# Reshaping a nanobody against a bacterial DUF2479 protein

The starting design is a nanobody that lays its CDR3 loop along a strand of the target, a bacterial DUF2479 domain-containing protein. Nothing here has been tested at the bench: the structures and all effects on binding are computed.

Target sequence: MVDRIKLVQNDTGPQIRVVLSDQVTGNPIDLTGATVTLNFREVDGTTALFSRLAFINPEYAPSGIAYIEWEPGDLDVPAGDYEGEIEVVNATGARETIYEKLRFRVREEIA

Starting nanobody: DVQLVESGGGLVQPGGSLRLSCAASGDVDGIDSYGWYRQAPGKQRELVATIDVDGSIKYADSVKGRFTISRDNAKNTVYLQMNSLRPEDTAVYYCNAQAELSVSFSLRYWGQGTLVTVSS

Modelled complex:
Amino acid sequence: MVDRIKLVQNDTGPQIRVVLSDQVTGNPIDLTGATVTLNFREVDGTTALFSRLAFINPEYAPSGIAYIEWEPGDLDVPAGDYEGEIEVVNATGARETIYEKLRFRVREEIA
Amino acid sequence: DVQLVESGGGLVQPGGSLRLSCAASGDVDGIDSYGWYRQAPGKQRELVATIDVDGSIKYADSVKGRFTISRDNAKNTVYLQMNSLRPEDTAVYYCNAQAELSVSFSLRYWGQGTLVTVSS
């Protein structure tokens, strides 16, 4: 029951590694030319507080791998619970939202 | 939170040896693997060695036979024994830990790094 990712206000870590696979075939989704975005919002919110573009190393893009790193200011949010939703737009412009949501707990930074 | 603190870096002559340590603290029970990466000036960070919790080990080709990764479970400490050091091994060495959340997501934690300089 430790399924919330623990975050600290104003930190830029941890890094989230994302591995995307086709749920029917099990094969990796080729991310060549794709964009992968994390939409960060309050639990049960309808509007993202911010969207974070994932880094995709071209060497690993065919393996469905992307990385989310927080930028300064991303976690300048009140302490509390949040969720993230992964959106993929492939090279042809087709859009897919990943059903598995990320769950976060943001705490105040220790002075 | 997982904190990783590296130590053991320094200046050494070619052919010398150093032992790096990485002390892990915090929510370490979920960690599935540890690793060492390095980043030379002007270069991308590259994998050096990994050790997962079942004992499986991988090395980059450039360090095989010279470097040894090991782990002390009781101390939550990972080591990198570096022998036969070359100037090309000069870099900041980073400890890394990875925790699997699901088939799709994992967390990666990084230390602040320890500088290794190999020069005559």

Numbering runs sequentially along each chain, not by an antibody scheme. The binder's Ser104, Ser106 and Arg108 pair backbone to backbone with target Val19, Arg17 and Gln15. Binder Leu101, Phe105, Leu107 and Tyr109 cover mostly nonpolar surface, while its Asp1 and Asp27 form salt bridges with target Arg107 and Lys6.

Each trial changes the binder and is compared with the reference, the best design so far. Changes carry forward only when they produce a new reference.

## Trial 1: Ser102Pro

Binder Ser102 hydrogen-bonds to target Glu100. What happens with proline in its place?

Predicted binding is much weaker, and the binder cannot be placed with confidence. Proline has no hydroxyl to offer and restricts the backbone; either could matter.

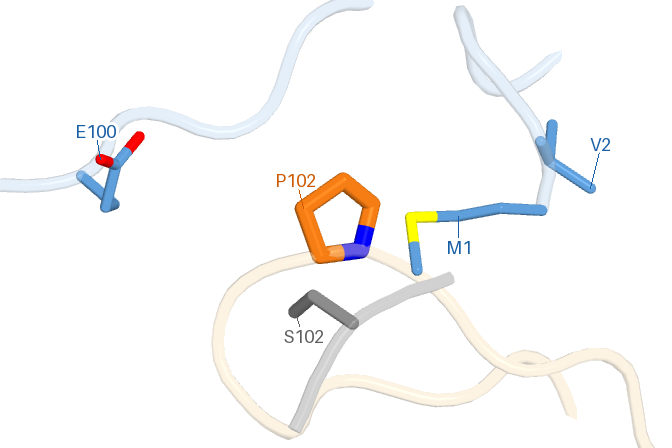
Ser102Pro near target Met1, Val2 and Glu100, with the old side chain gray, the new one orange and target residues blue. These views use one predicted model apiece and draw its polar contacts as dashes; only those that persist from model to model count as bonds in the text.

## Trial 2: Leu101His/Phe105Trp/Tyr109His

Leu101 rests on target Ile5, Phe105 on target Val18, Ile86, Glu100 and Leu102, and Tyr109 on target Pro14. How do two histidines and a tryptophan compare?

They are predicted to weaken binding greatly, leaving no reliable pose. Added polarity or bulk may disturb the packing, but no single change can be blamed.

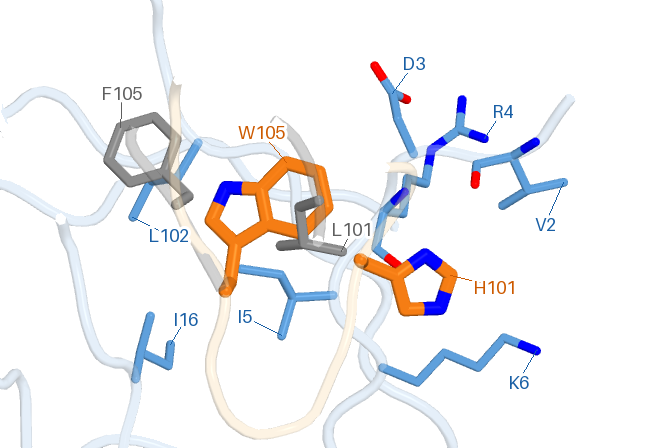
Phe105Trp and Leu101His with target residues including Ile5, Ile16 and Leu102.

## Trial 3: Ser102Gln

Glutamine, like serine, can donate a hydrogen bond. What does it do in place of Ser102, opposite target Glu100?

The modelled interaction gets far weaker, and the pose is uncertain. Taken with proline, this suggests that the site needs serine's short reach as well as its polarity.

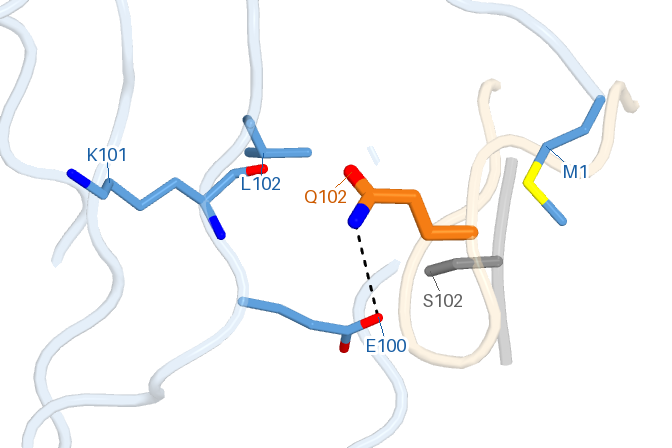
Ser102Gln beside target Glu100, Lys101 and Leu102.

## Trial 4: Leu101Tyr

Leu101 touches target Ile5. What follows when it becomes the larger tyrosine?

The change is predicted to strengthen binding, and this becomes the reference. Tyr101 lies against target Val2, Ile5 and Leu102 and hydrogen-bonds to the backbone of target Lys101 and Arg103. The ring probably covers more nonpolar surface while its hydroxyl reaches polar backbone atoms.

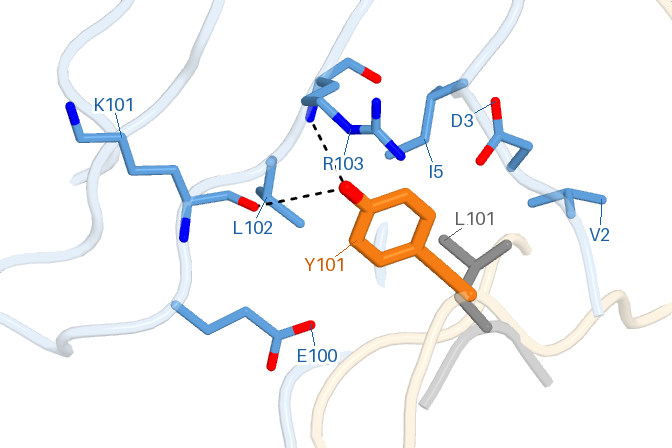
Leu101Tyr among target Val2, Ile5, Lys101, Leu102 and Arg103.

## Trial 5: Gly30Ile/Leu107Trp/Arg108Tyr

Gly30 grazes target Met1 and Val2, and Leu107 meets target Ile5 and Pro14. Arg108 hydrogen-bonds to target Gln15 and Tyr67 and lies against the like-charged target Arg17. What do isoleucine and two aromatic rings bring?

Predicted binding is weaker. Yet Ile30 touches target Val2, Trp107 adds target Phe104, and Tyr108 trades the Tyr67 hydrogen bond for one to Arg17. These contacts do not explain the loss.

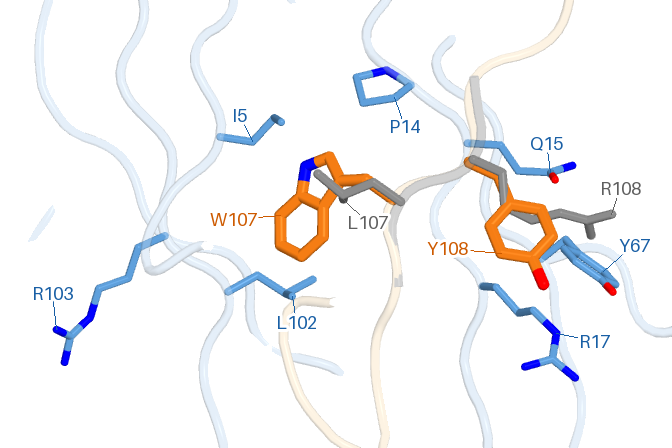
Arg108Tyr and Leu107Trp with target Ile5, Pro14, Gln15, Arg17 and Tyr67.

## Trial 6: Gly30Thr/Val103Met

Gly30 only skims the target's first residues, and Val103 hardly reaches target Val19. Do threonine and methionine make a difference?

Predicted binding is essentially unchanged, so the reference stays. Thr30 and binder Leu107 now touch target Val2, while Met103 finds no lasting partner. Both changed positions seem to lie at the interface's margin.

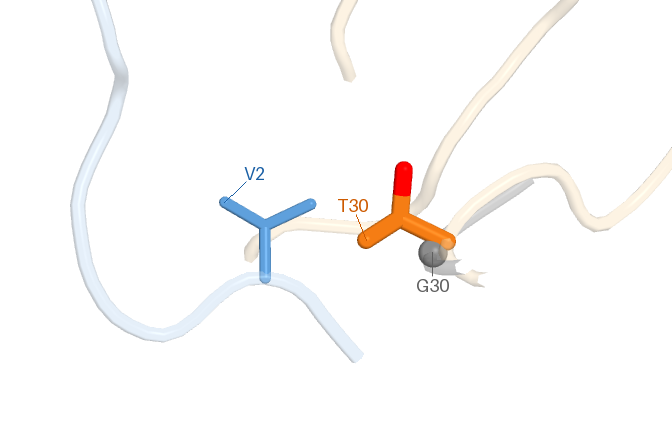
Gly30Thr next to target Val2.

## Trial 7: Tyr101Glu/Ser104Gly

Tyr101 covers target Val2, Ile5 and Leu102, and Ser104 pairs with the backbone of target Val19. How do glutamate and glycine fare?

The pair is predicted to diminish binding sharply, and no dependable pose emerges. Glutamate would bring charge to a nonpolar patch, and glycine may loosen the paired strand.

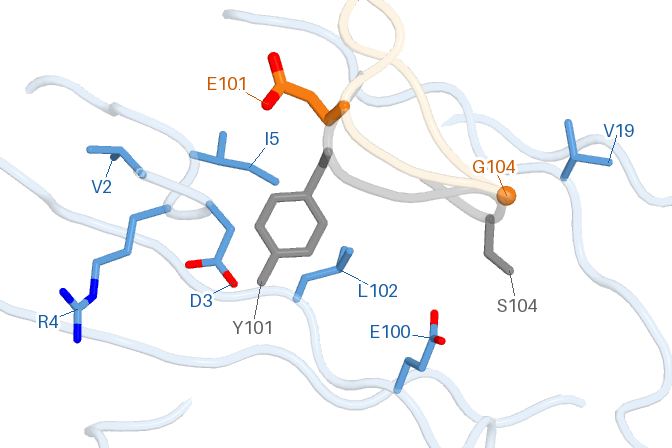
Tyr101Glu and Ser104Gly with target Val2, Ile5, Val19 and Leu102.

## Trial 8: Tyr101Leu/Val103Leu/Leu107Ile

Tyr101 both packs and hydrogen-bonds, Val103 brushes target Val19, and Leu107 sits on target Ile5 and Pro14. What if they become leucine, leucine and isoleucine?

The modelled interaction gets much weaker. Leu103 and Ile107 keep their predecessors' contacts, but Leu101 loses target Leu102 and the hydrogen bonds to the target backbone. Undoing trial 4 probably contributes, though the other changes may too.

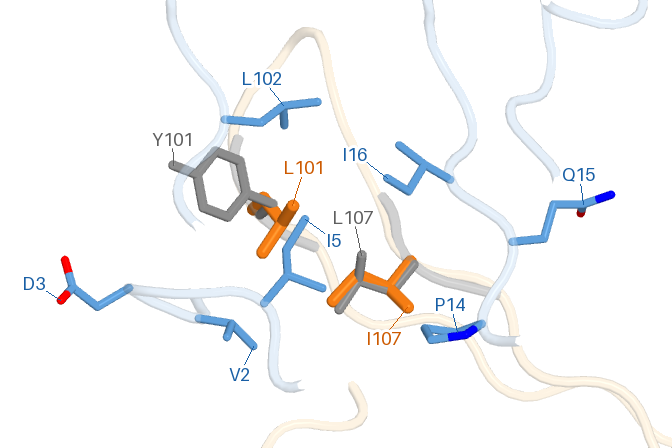
Tyr101Leu and Leu107Ile with target Val2, Ile5, Pro14 and Leu102.

## Trial 9: Glu100Asn/Tyr101Asn/Ser102Lys

Binder Glu100 touches target Met1 and pairs with target Val2, Tyr101 lies over target Ile5, and Ser102 bonds to the target's own Glu100. What comes of two asparagines and a lysine?

Predicted binding is far weaker, with no trustworthy placement. Lysine could complement the target's glutamate, but losing both the ring and the small serine plausibly outweighs that.

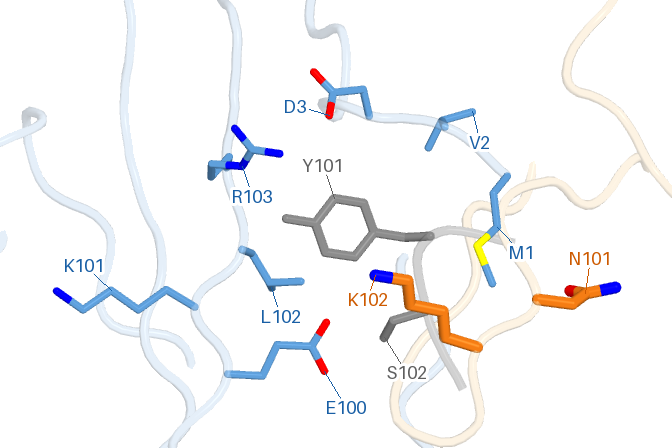
Tyr101Asn and Ser102Lys, laid onto the earlier design's pose, near target Val2, Glu100 and Leu102.

## Trial 10: Gly30Asn/Tyr101Arg

Gly30 is just within reach of target Met1 and Val2, while Tyr101 spans target Val2, Ile5 and Leu102. What effect do asparagine and arginine have?

Together they are predicted to weaken binding severely, and the pose is unresolved. Position 101 is the likelier cause, since it has much more contact to lose.

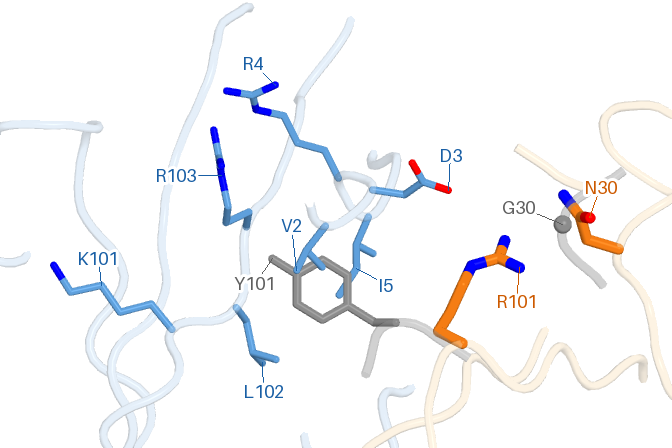
Tyr101Arg and Gly30Asn with target Val2, Ile5, Lys101 and Arg103.

## Trial 11: Tyr101Arg

What does arginine do alone, replacing the tyrosine that bonds to the backbone of target Lys101 and Arg103?

Again the modelled interaction gets far weaker, without a settled pose, so this change suffices for a large loss. A flexible, charged chain probably suits the nonpolar patch poorly, especially near basic target residues.

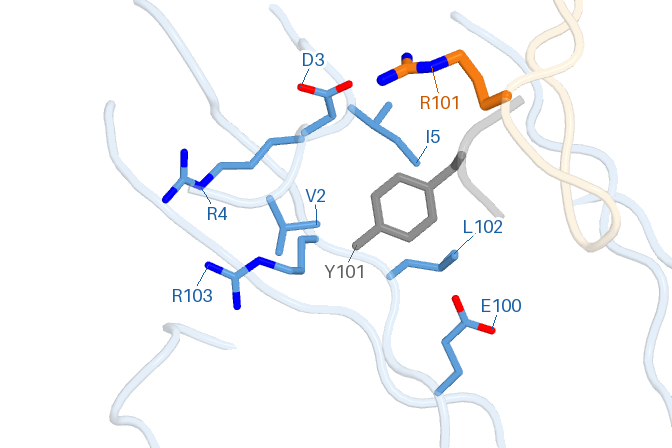
Tyr101Arg near target Arg4, Ile5, Leu102 and Arg103.

## Trial 12: Ser104Leu/Leu107Gly/Tyr109Arg

Ser104 pairs with target Val19, Leu107 contacts target Ile5 and Pro14, and Tyr109 also leans on Pro14. Where do leucine, glycine and arginine lead?

Predicted binding is much weaker, and the binder's position is in doubt. Stripping nonpolar cover from Ile5 and Pro14 is a plausible cause, though Leu104 may also crowd the strand.

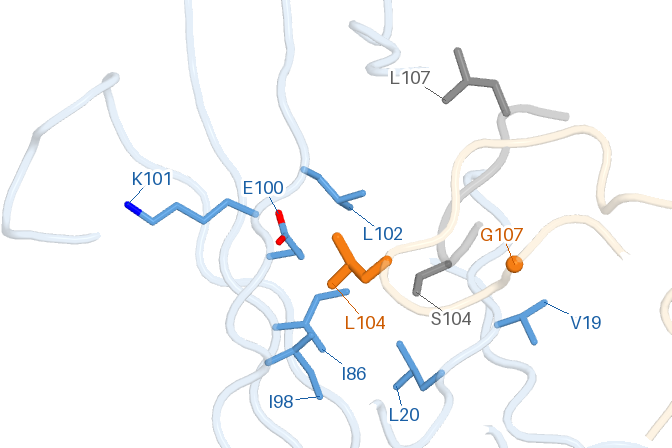
Ser104Leu and Leu107Gly with target residues including Val19, Ile86 and Leu102.

## Trial 13: Asp27Asn/Tyr101Lys

In the reference, Asp27 makes only faint contact with target Lys6, while Tyr101 lies against target Val2, Ile5 and Leu102. How do asparagine and lysine perform?

They are predicted to diminish binding greatly, with no convincing pose. Lysine probably shares arginine's difficulty at position 101, although removing Asp27's charge could contribute.

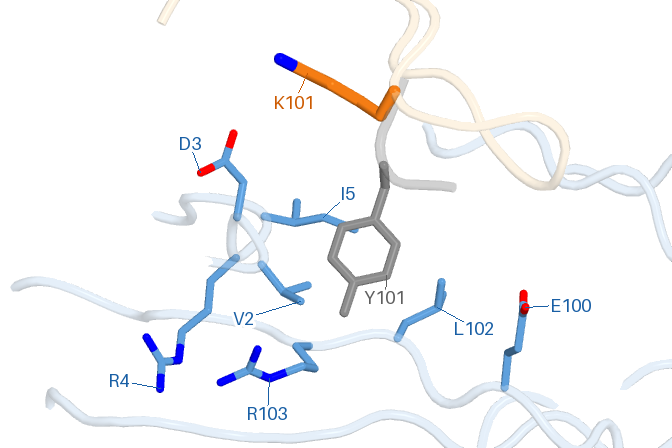
Tyr101Lys near target Val2, Ile5, Leu102 and Arg103.

## Trial 14: Glu100Leu/Arg108His

Binder Glu100 contacts target Met1 and Val2. Arg108 engages target Gln15 and Tyr67, close to the positive target Arg17. What happens with leucine and histidine?

Predicted binding is stronger, giving a new reference. Leu100 and His108 keep the backbone bonds to Val2 and Gln15, and His108 touches Arg17 but leaves Tyr67. Binder Ser104 gains a further hydrogen bond to target Val19's backbone. Relieving repulsion may help, but trial 5 also removed this arginine and lost ground, so neither change can take sole credit.

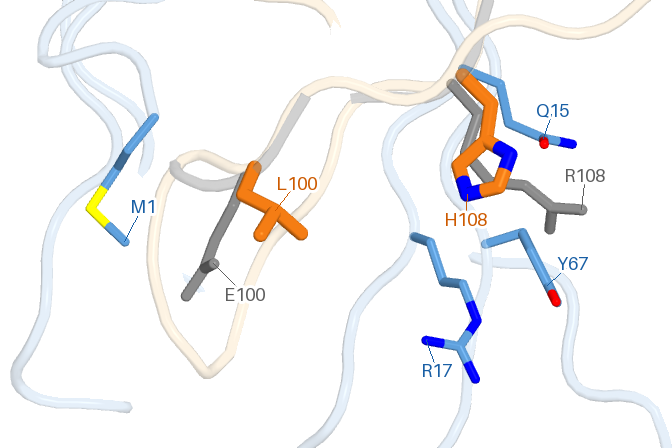
Arg108His and Glu100Leu with target Met1, Gln15, Arg17 and Tyr67.

## Trial 15: Tyr101His/Val103Ile

Tyr101 now touches target Asp3 as well as Val2, Ile5 and Leu102, while Val103 scarcely meets target Val19. How do histidine and isoleucine compare?

The modelled interaction gets much weaker. His101 retains only Ile5, and Ile103 has no stable contact. Binder Phe105 gains target Ile16, but Leu100's backbone bond and Ser104's extra bond disappear. The smaller ring probably cannot span the site as tyrosine does.

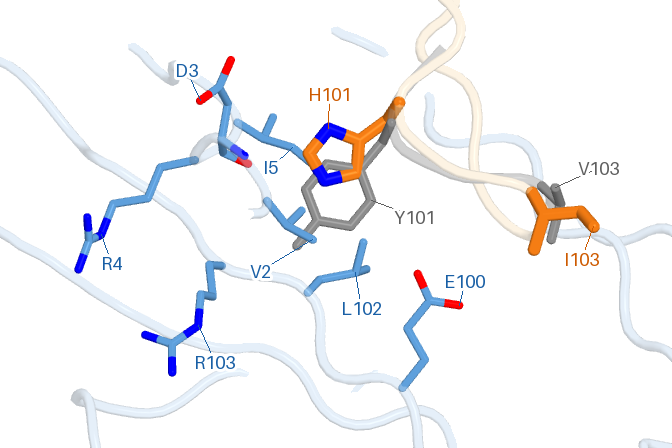
Tyr101His and Val103Ile with target Val2, Asp3, Ile5 and Leu102.

## Trial 16: Val103Arg/Phe105Val/Ser106Asp

Val103 grazes target Val19, Phe105 sits among target Val18, Ile86, Glu100 and Leu102, and Ser106 pairs with the backbone of target Arg17. What do arginine, valine and aspartate do?

The trio is predicted to boost binding and becomes the reference. Asp106 keeps the pairing and adds packing and a salt bridge with Arg17. Val105 retains Val18 and Leu102, while binder Arg103 has no steady partner. Binder Gly30 gains a backbone bond to target Met1 and Leu107 reaches target Ile16, though Ser104's extra bond goes. The salt bridge is an appealing explanation, but it is not tested alone.

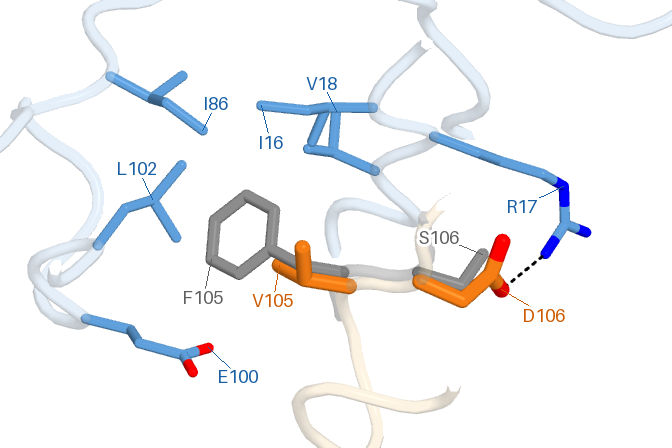
Phe105Val and Ser106Asp with target Arg17, Val18, Ile86 and Leu102.

## Trial 17: Tyr109Glu

Tyr109 rests against target Pro14. What does glutamate do there?

The change is predicted to weaken binding. Glu109 still touches Pro14, but binder Gly30 loses its bond to target Met1. A flat ring probably complements proline better than a charged chain does.

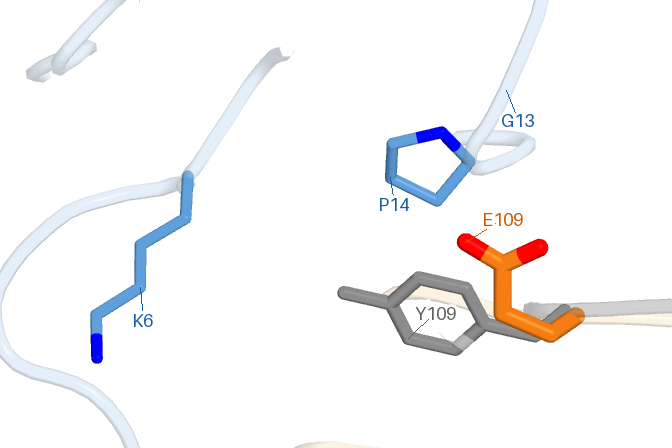
Tyr109Glu beside target Lys6, Gly13 and Pro14.

## Trial 18: Gly30Asn/Asp32Ser/Asp106Gln

Gly30 and Asp32 hydrogen-bond to the backbone of target Met1, and Asp106 forms a salt bridge with target Arg17. What follows with asparagine, serine and glutamine?

Predicted binding is weaker. Asn30 touches target Val2 instead, Ser32 has no lasting contact, and binder Tyr101 loses target Asp3. Gln106 keeps the pairing and packing but lacks the salt bridge. The lost polar links probably matter, though their shares cannot be separated.

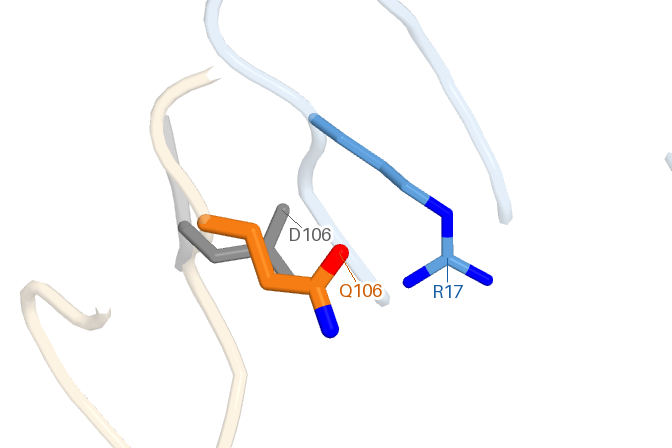
Asp106Gln opposite target Arg17.

## What the predictions favor

The best design comes from trial 16 and carries Glu100Leu/Leu101Tyr/Val103Arg/Phe105Val/Ser106Asp/Arg108His. Its predicted binding is far stronger than the starting design's, and its interface is modelled with confidence.

Final nanobody: DVQLVESGGGLVQPGGSLRLSCAASGDVDGIDSYGWYRQAPGKQRELVATIDVDGSIKYADSVKGRFTISRDNAKNTVYLQMNSLRPEDTAVYYCNAQALYSRSVDLHYWGQGTLVTVSS

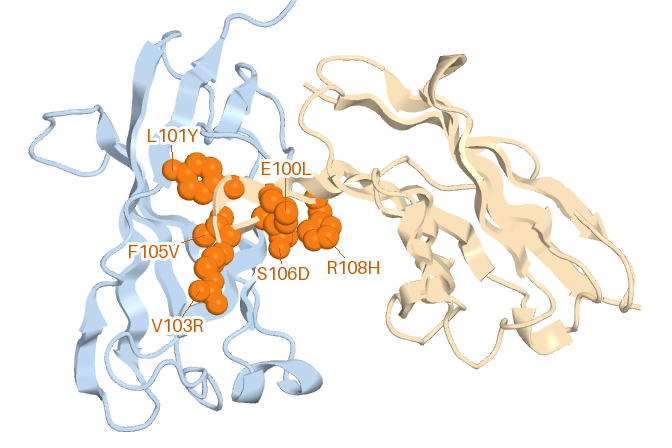
The final complex, with the target pale blue, the binder pale orange and side chains that differ from the start as orange spheres.

The predictions favor a CDR3 that pairs with the target strand through binder positions 104, 106 and 108. The clearest side-chain preferences come from single changes: tyrosine at 101 to cover target Val2, Ile5 and Leu102 and bond to the nearby backbone, a small serine at 102 facing target Glu100, and tyrosine at 109 against target Pro14.

Combined changes give softer support for aspartate at 106 and histidine at 108 beside target Arg17, and for leucine at 100, valine at 105 and leucine at 107 on nonpolar surface. They also favor keeping Gly30 and Asp32 near target Met1. Position 103 makes little contact and shows no clear preference.

The predictions argue against charged or smaller residues at 101, proline or long side chains at 102, and glutamate at 109. They also caution against adding bulk merely to gain contacts, since touching more of this target does not always mean stronger predicted binding.